# Fitting a nanobody to a strand and loop of the DsbD N-terminal domain

A site built from strands and adjoining loops poses a mixed chemical problem. Its exposed backbone groups need hydrogen-bond partners once water is displaced, while the leucine, valine and proline side chains among them offer nonpolar surface, and acidic residues lie close by. The site here belongs to the thiol:disulfide interchange protein DsbD N-terminal domain-containing protein from Aureimonas, and the binder is a 119-residue nanobody. All structures and binding effects below are computed, not measured.

Target sequence: MMVTSALLALSLASGPALARETERYRQEGVALHLVALPPDAGGKIRGALSIELDPGWKTYWIAPGPVGLAPQFDTSKSSDVDNVRFAFPVPSRFSEGEAQSIGYVQTVELPIAAQASGQVPVLQLNAVLGVCRELCVPVQAELAAGPKPGLSDRALVARAEAAAPDTSGPLKASGARWDADEAALIVDLVPPIAGPLTDGFVSAGDGWSFGAPSLPEDGQTKSIVFPVLSRPTGDKRPVSADILLTQNERAQLSRAVPIAPR

Starting nanobody: EVQLVESGGGVVQPGGSLRLSCAASGFTDPIIMMYWYRQAAGIERELIASIFSGGGTSYVDSVKGRFTISRDNSENTMYLQMNSLRAEDTGLYYCAASVLENNKLTKYWGQGTLVTVSS

Predicted structure:
């Protein structure tokens, strides 16, 4: 009686269907989509993570403030891919109870840059995000970029890259220092920035959060002051910070701005 | 072993107060968020308050201003201070925690503690 072999073949065939749904994740309020383009001649990989938010839903910037949940992106399951970096579009401030949080109140698309390190690069992402409407909950998505991006995927990558802050230009932060009581971070602008800044944001590592800066309305700005809202326990001072400055429609990220030791 | 144990439930008159506790034990990985859920008879369990590991809190509108969630990280214990209790607050109150274990988010549940608000 050799009639049972057909059932075994059917159970083996069920595996490929799971691979077709790995680039997208959806639950109430949020949908995620991971895209990676083929490497260029130099091995550079361009990609994006789309975080689609339903109306009224919010998520967080990399430094979300004292009460938010910073996104956690783990790409260690990727194969033949190195140096994965995410960029974050300009966030907004929003209220959560008595606190201000920093993040996104509508769909946001994060550009990804990476480097191929072998012949068959596969970008994989385990993302943990905080999402909120009335209440806040963590969301986990395990994603893998599909092998054959189409025209809409290429458009998504281009949009994400266009929305990212510039990394050079006139809104440069050159250095930072603590005030006498370590209650504020003073960011030095050399050369001074002409005209009024619209906003500023600081990312300085785990446990640190900063409030909105006081911004002069006219003249040249030589420095800006960010109040400290929270800090980690112990004596763990960061040696650098990422500083994002905005002026009207311009946005510029100064990465790894050195913080003077005390 | 990983365990969440609620305590502090009981019977209270309308307008009264109760303080619930949730003791977390056996966790070796970071607890990134803790929650209080409430389940009234015949109704699905509902999330009513949450707290991030950093201390940020959120509440459903029906408990805002009356309930306060808090966390003592040194004792790995979460609390729910319930004031101005009403008959509709009657139900089972569950503690839950989300833990990031090897970059996988796992949710753990307690067994619940009963709160009865009756005149």
């Amino acid at each position: 009686m050799m009639v049972t072999s057909a059932l075994l073949a059917l159970s083996l065939a069920s595996g490929p269907a799971l691979a077709r749904e790995t680039e997208r994740y959806r639950q109430e309020g949020v949908a995620l989509h991971l895209v990676a383009l083929p490497p260029d001649a130099g091995g550079k990989i361009r990609g994006a993570l789309s975080i689609e938010l339903d109306p009224g839903w919010k998520t967080y910037w990399i430094a979300p403030g004292p009460v938010g949940l910073a996104p956690q992106f783990d790409t260690s399951k990727s194969s033949d891919v190195d140096n994965v970096r995410f960029a974050f579009p300009v966030p907004s401030r929003f209220s959560e109870g008595e606190a201000q949080s920093i993040g996104y109140v509508q769909t946001v698309e994060l550009p990804i840059a990476a480097q191929a390190s072998g012949q068959v690069p596969v970008l994989q992402l385990n993302a943990v995000l905080g999402v909120c409407r009335e209440l806040c909950v963590p969301v986990q998505a395990e994603l893998a970029a599909g092998p054959k991006p189409g025209l809409s995927d290429r458009a998504l990558v281009a949009r994400a890259e266009a929305a990212a802050p510039d990394t050079s230009g006139p809104l440069k932060a050159s250095g930072a220092r603590w005030d006498a009581d370590e209650a504020a971070l003073i960011v030095d602008l050399v050369p001074p920035i002409a005209g009024p800044l619209t906003d500023g944001f600081v990312s300085a590592g785990d446990g640190w959060s900063f409030g909105a800066p006081s911004l002069p309305e006219d003249g040249q700005t030589k420095s800006i002051v960010f109040p400290v809202l929270s800090r980690p326990t112990g004596d763990k001072r960061p040696v650098s910070a990422d500083i994002l400055l905005t002026q009207n429609e311009r946005a510029q990220l100064s990465r790894a701005v050195p913080i003077a030791p005390r | 072993e990983v365990q969440l144990v609620e305590s502090g439930g009981g019977v209270v008159q309308p307008g009264g107060s109760l303080r619930l506790s949730c003791a977390a034990s056996g966790f070796t990985d970071p607890i990134i968020m803790m929650y209080w859920y409430r389940q009234a008879a015949g109704i699905e369990r509902e999330l009513i308050a949450s707290i991030f590991s950093g201390g940020g809190t959120s509440y459903v509108d029906s408990v805002k201003g009356r309930f306060t969630i808090s966390r003592d990280n040194s004792e790995n214990t979460m609390y729910l201070q319930m004031n101005s209790l009403r008959a509709e607050d009657t139900g089972l109150y569950y503690c839950a925690a989300s833990v990031l274990e090897n970059n996988k988010l796992t949710k753990y549940w307690g067994q619940g503690t009963l709160v009865t608000v009756s005149s």

Numbering runs sequentially along each chain and follows no antibody scheme. In the starting model, binder Ser50 and Ser58 hydrogen-bond to the backbone of target Cys136, while binder Met33, Tyr35 and Leu105 gather around target Pro138. Each round modifies the incumbent, the best design so far, and is judged against it.

## Round 1: Thr28Ile

The Thr28Ile variant is predicted to keep roughly the affinity of the incumbent. Position 28 lies in CDR1, and neither threonine nor isoleucine makes a lasting contact with the target. Exchanging a hydroxyl for more hydrocarbon probably matters little where there is no partner. The starting design stays.

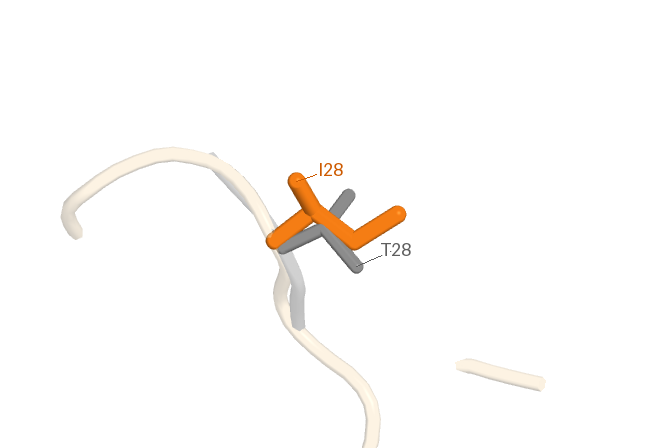
Thr28Ile, with the old side chain in gray and the new in orange; target residues, blue in the close-ups, are too distant to appear here. Only one of the repeated predictions is pictured each time, with dashes for its possible hydrogen bonds; the description keeps to bonds found in a majority of the models.

## Round 2: Leu105Tyr

Predicted effect on affinity, Leu105Tyr: strongly detrimental. In CDR3, Leu105 rests against target Pro138 and Gln140, and its backbone hydrogen-bonds to Gln140. With tyrosine, the complex cannot be modelled reliably, so there are no new contacts to interpret. The longer, rigid phenol may not fit where leucine does. Leucine is retained.

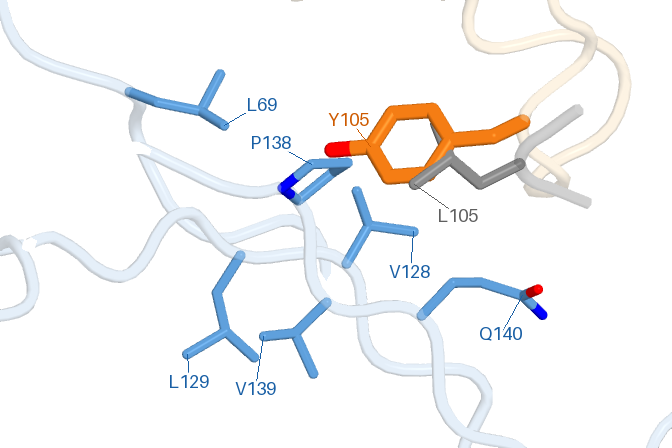
Leu105Tyr beside target Leu69, Val128, Pro138 and Gln140.

## Round 3: Phe52Asn

With Phe52Asn in place, the nanobody is expected to bind the target better. The CDR2 phenylalanine lies against target Tyr60, Val67, Gly68, Leu69 and Cys136. Asparagine gives up that packing for a hydrogen bond to the Val67 backbone, and binder Ser58 settles against target Cys136. The inference is that this loop is better served by a polar partner for its backbone than by a broad nonpolar cover. Phe52Asn is carried forward.

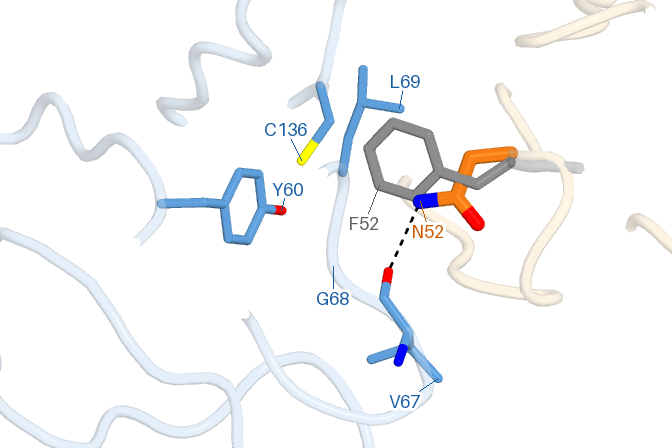
Phe52Asn with target Tyr60, Val67, Gly68, Leu69 and Cys136.

## Round 4: Gly56His

Gly56His greatly weakens predicted binding. This CDR2 glycine only grazes target Val67, and the histidine variant yields no trustworthy binding geometry. Glycine takes little room and allows backbone angles that other residues disfavor, so either property could matter, though the contacts cannot tell which. The replacement is dropped.

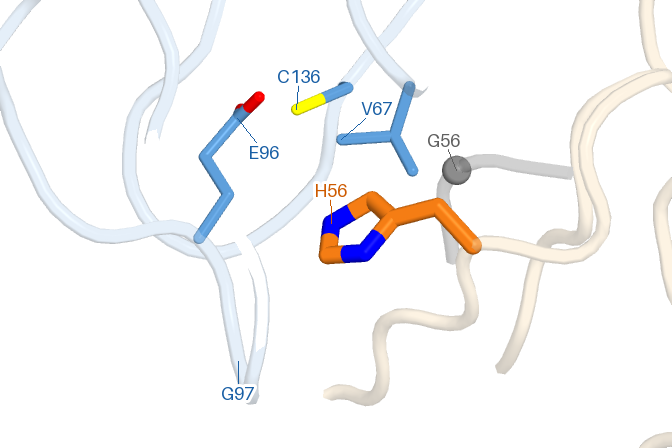
Gly56His near target Val67, Glu96, Gly97 and Cys136.

## Round 5: Leu105Phe

After Leu105Phe, the binder is predicted to show a large loss in affinity relative to the incumbent. Leucine has a defined seat on target Pro138 and Gln140, whereas the phenylalanine variant cannot be placed with confidence. Since phenylalanine lacks tyrosine's hydroxyl, the shared aromatic ring becomes the likelier difficulty in both. Leu105 stays.

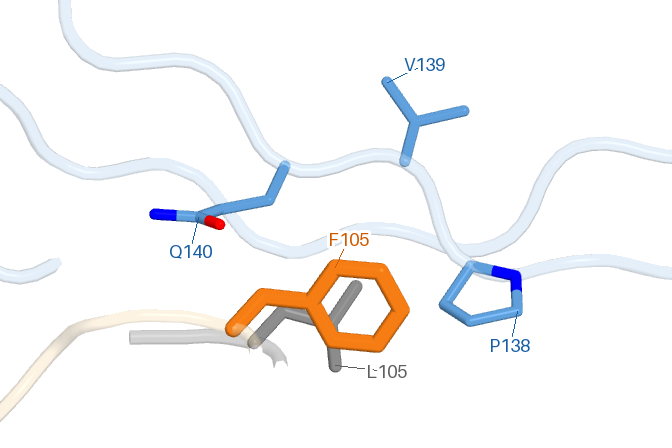
Leu105Phe alongside target Pro138, Val139 and Gln140.

## Round 6: Asn52Leu

The Asn52Leu variant is expected to lose affinity for the target. Leucine touches target Tyr60, Gly68 and Cys136, but its side chain cannot hydrogen-bond to the Val67 backbone. Binder Val60 gains contact with target Leu135, while binder Ser58 and Asp61 lose their packing against target Cys136 and Glu134, respectively. Leucine is near asparagine in size, so this result, together with phenylalanine's, suggests that polarity is what counts here. Asn52 is kept.

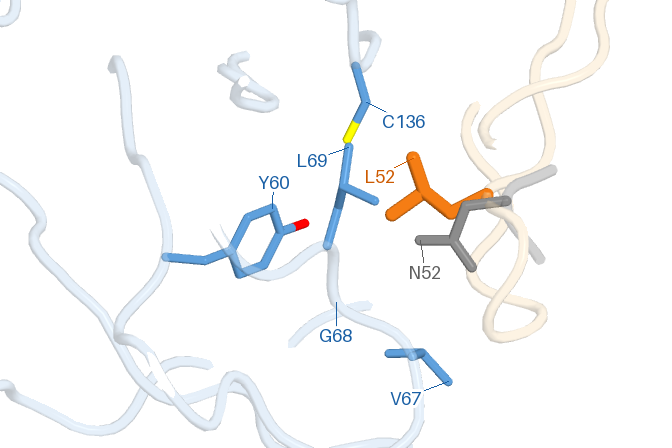
Asn52Leu among target Tyr60, Val67, Gly68, Leu69 and Cys136.

## Round 7: Met33Phe

Computed effect on affinity, Met33Phe: beneficial. The CDR1 methionine covers target Cys136, Val137 and Pro138. Phenylalanine keeps these contacts and extends to target Leu69, which binder Ile32 now also meets. The backbones of binder Asn103 and Leu105 lose their hydrogen bonds to target Gln140, but a ring spanning the nonpolar surfaces of strand and loop apparently outweighs that cost. This variant becomes the incumbent.

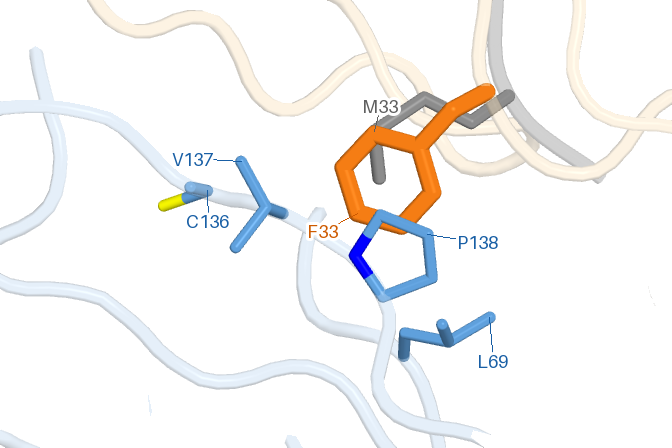
Met33Phe with target Leu69, Cys136, Val137 and Pro138.

## Round 8: Ser98Asp

With Ser98Asp in place, the modelled binder plausibly holds the target better. At this CDR3 position, serine and aspartate alike only brush target Pro138, and binder Tyr35 loses its packing on that proline. These contacts do not explain the gain. A carboxylate might help shape the CDR3 loop, but that is conjecture. Ser98Asp joins Met33Phe/Phe52Asn in the incumbent.

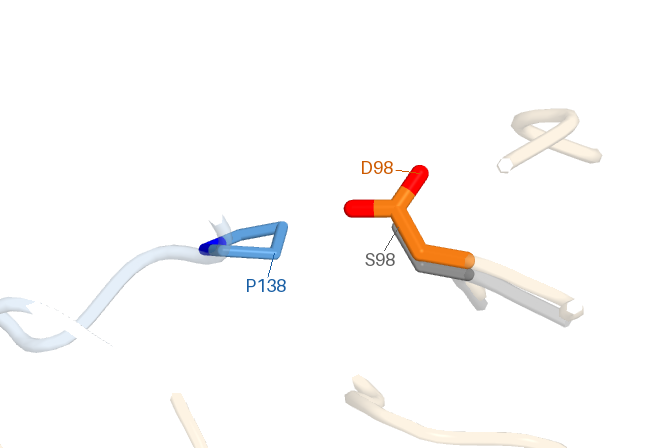
Ser98Asp next to target Pro138.

## Round 9: Asp98Ile

Asp98Ile sharply weakens computed binding. Aspartate's faint contact with target Pro138 disappears, and isoleucine finds no stable partner. Binder Ser58 and Val60 also stop packing against target Cys136 and Glu134, respectively. Such distant changes hint that the branched, nonpolar side chain alters how the nanobody sits. Asp98 remains.

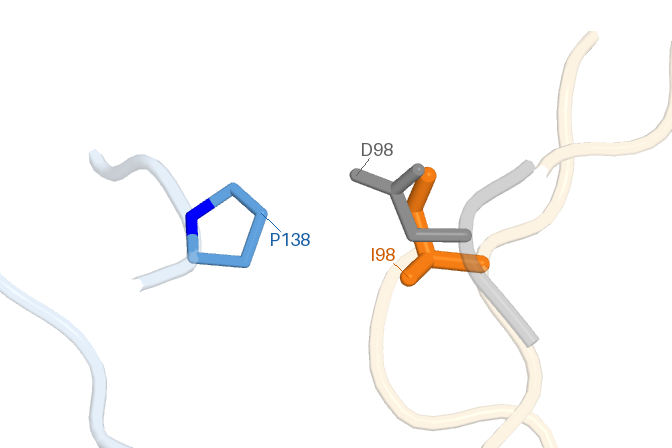
Asp98Ile with target Pro138.

## Round 10: Asp98Gly

After Asp98Gly, the binder is expected to fall far below the incumbent in affinity. Glycine makes no persistent target contact, binder Ile32 leaves target Leu69, and binder Val60 leaves target Glu134. With serine, isoleucine and glycine all behind aspartate, the short charged side chain may have a structural role that its marginal contact with Pro138 does not reveal. The incumbent is unchanged.

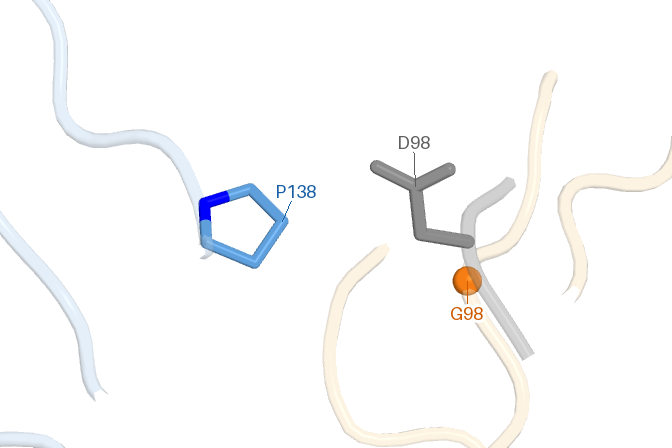
Asp98Gly beside target Pro138.

## Round 11: Ser50Gly

The Ser50Gly variant is predicted to lose a great deal of affinity. Removing this CDR2 side chain removes its hydrogen bond to the backbone of target Cys136. Binder Ser58 also loses its packing there, and target Glu134 loses both its contact with binder Val60 and its hydrogen bond from the binder's Asp61 backbone. A new contact between binder Leu105 and target Val128 does not compensate. The hydroxyl probably keeps this part of the interface aligned, and Ser50 is retained.

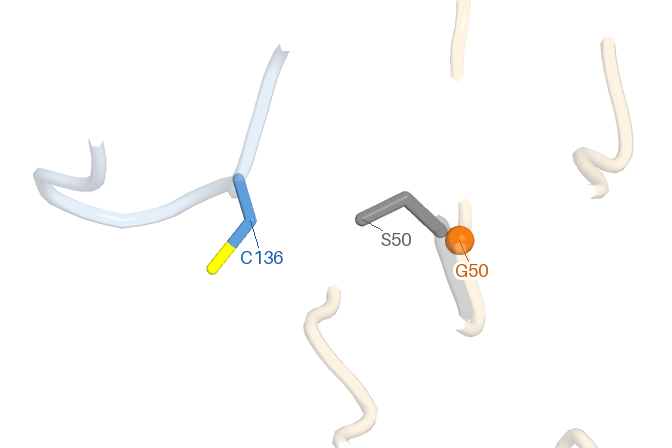
Ser50Gly with target Cys136.

## Round 12: Leu105Ser

Expected effect on affinity, Leu105Ser: severely detrimental. Where leucine covers target Pro138 and Gln140, serine scarcely reaches Gln140. Packing by binder Ile32, Ser58 and Val60 is lost as well. Serine seems too small and too polar to replace leucine's hydrocarbon surface, so avoiding an aromatic ring is not enough. The replacement is discarded.

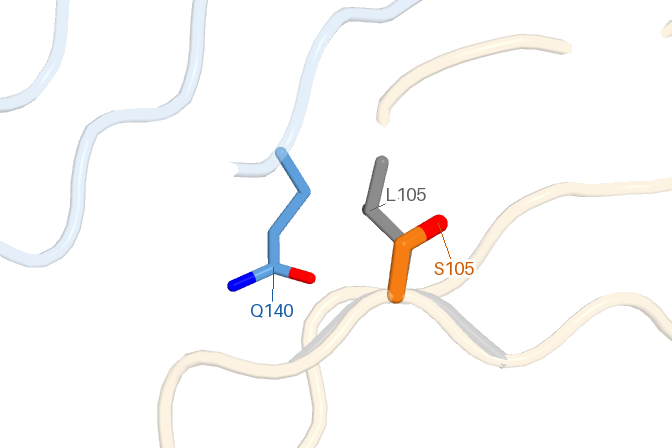
Leu105Ser near target Gln140, with the old binder superposed on the new pose.

## Round 13: Gly56Tyr

With Gly56Tyr in place, the nanobody is predicted to bind far worse. In the current incumbent, Gly56 forms a backbone-to-backbone hydrogen bond with target Val67. Tyrosine trades it for packing against target Val67, Glu96 and Cys136. Binder Leu105 gains target Val128, but binder Ser58 and Val60 lose packing, and binder Lys104 approaches the like-charged target Lys77. As with histidine, a bulky residue probably disturbs the fit, even though it adds local contacts. Gly56 stays.

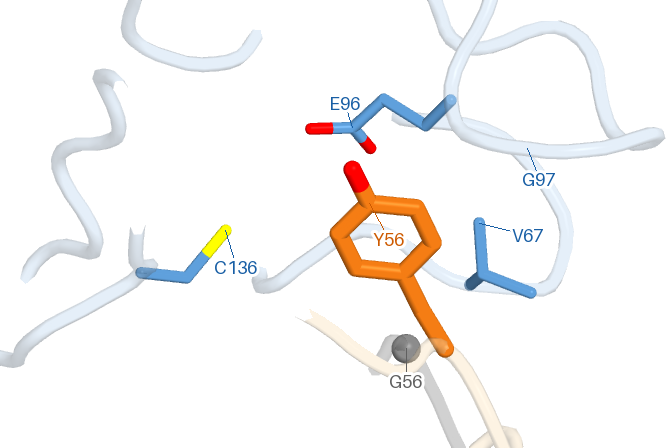
Gly56Tyr among target Val67, Glu96, Gly97 and Cys136.

## Round 14: Leu105Gln

Leu105Gln greatly weakens modelled binding. Glutamine still lies on target Pro138 and Gln140, and its backbone regains the hydrogen bond to Gln140. Binder Asp98 and Leu100 pick up packing on target Pro138 and Val128, respectively, while binder Ile32 loses target Leu69. The contacts alone do not account for so large a drop. One possibility is that the amide sheds water without finding a polar partner, a cost leucine avoids. Leu105 is kept.

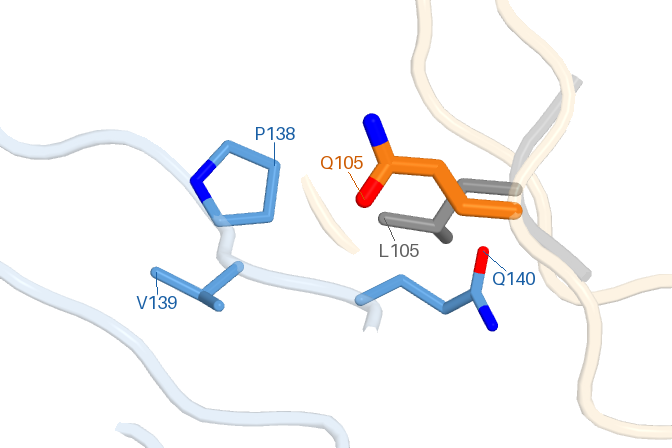
Leu105Gln alongside target Pro138, Val139 and Gln140.

## Round 15: Phe33Ala

After Phe33Ala, the binder shows a large computed loss in affinity relative to the incumbent. Alanine retains only target Pro138, giving up Leu69, Cys136 and Val137. Binder Ile32 gains contact with the proline but apparently cannot stand in for the ring. Together with the methionine comparison, this suggests that position 33 rewards broad nonpolar coverage. Phe33 remains.

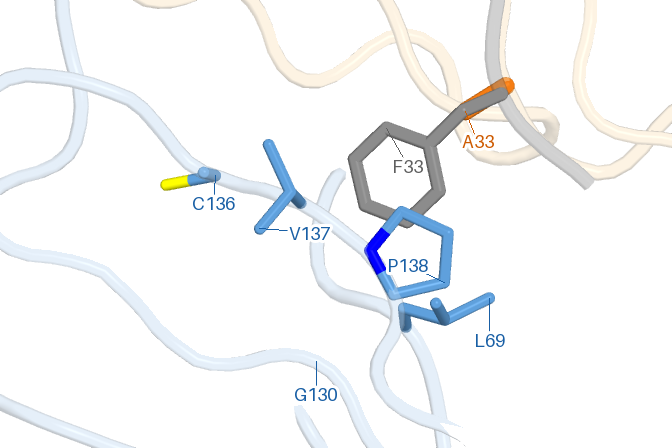
Phe33Ala with target Leu69, Gly130, Cys136, Val137 and Pro138.

## Round 16: Gly54Arg

The Gly54Arg variant is predicted to gain affinity for the target. This CDR2 glycine skims target Pro66, Val67 and Gly68, whereas arginine rests against Val67. No salt bridge appears for it, so the benefit may come from packing by its long side chain. Binder Ile32 loses target Leu69, and binder Gly56 loses its backbone bond to Val67, which suggests that this bond alone does not explain the preference for glycine at 56. Gly54Arg is carried forward.

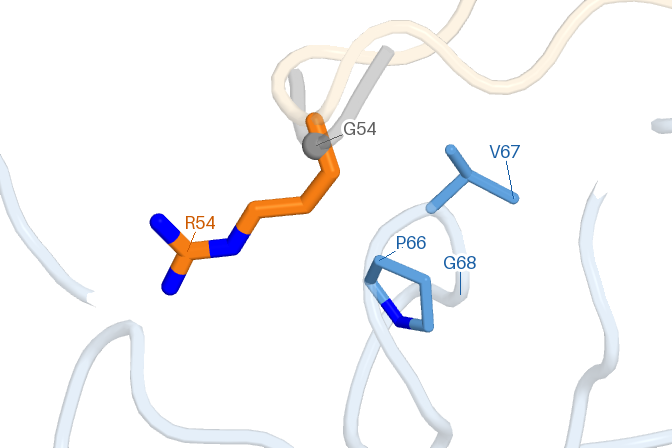
Gly54Arg beside target Pro66, Val67 and Gly68.

## The resulting design

The best design overall is Met33Phe/Phe52Asn/Gly54Arg/Ser98Asp. It is predicted to bind far better than the starting nanobody, and its interface is modelled with confidence.

Final sequence: EVQLVESGGGVVQPGGSLRLSCAASGFTDPIIFMYWYRQAAGIERELIASINSRGGTSYVDSVKGRFTISRDNSENTMYLQMNSLRAEDTGLYYCAADVLENNKLTKYWGQGTLVTVSS

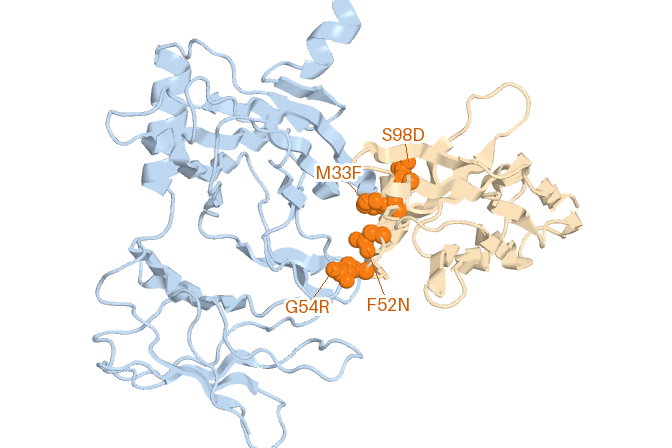
The whole final complex, with the target in pale blue, the binder in pale orange and the side chains of Met33Phe/Phe52Asn/Gly54Arg/Ser98Asp as orange spheres.

## What this target wants from a binder

The predictions favor well-fitted nonpolar side chains around target Pro138. Binder position 33 does best with phenylalanine, which reaches from that strand to target Leu69. Position 105 does best with the medium-sized aliphatic leucine, lying on target Pro138 and Gln140.

Against the target's backbone, they favor small polar side chains: binder Ser50 bonding to Cys136 and binder Asn52 to Val67. Nearby, arginine at binder position 54 adds packing, while glycine is preferred at 56. Aspartate is favored at 98, and packs against target Pro138 in the final model, although the reason for its advantage remains unclear.

Other contacts in that model go untested by replacement. Binder Leu47 and Ser58 cover target Leu135, with Ser58 also bonding to the Cys136 backbone. Binder Asn103 hydrogen-bonds to target Asp74 and Asn126, binder Lys104 forms a salt bridge with target Glu142, and binder Asp61 sits against target Glu134 despite their like charges.

The predictions argue against aromatic or polar residues at binder position 105, bulky rings at 56, nonpolar replacements at 52 or 98, and cutting back the side chains at 33, 50 or 98. They favor matching each side chain to the chemistry it faces over simply adding contacts.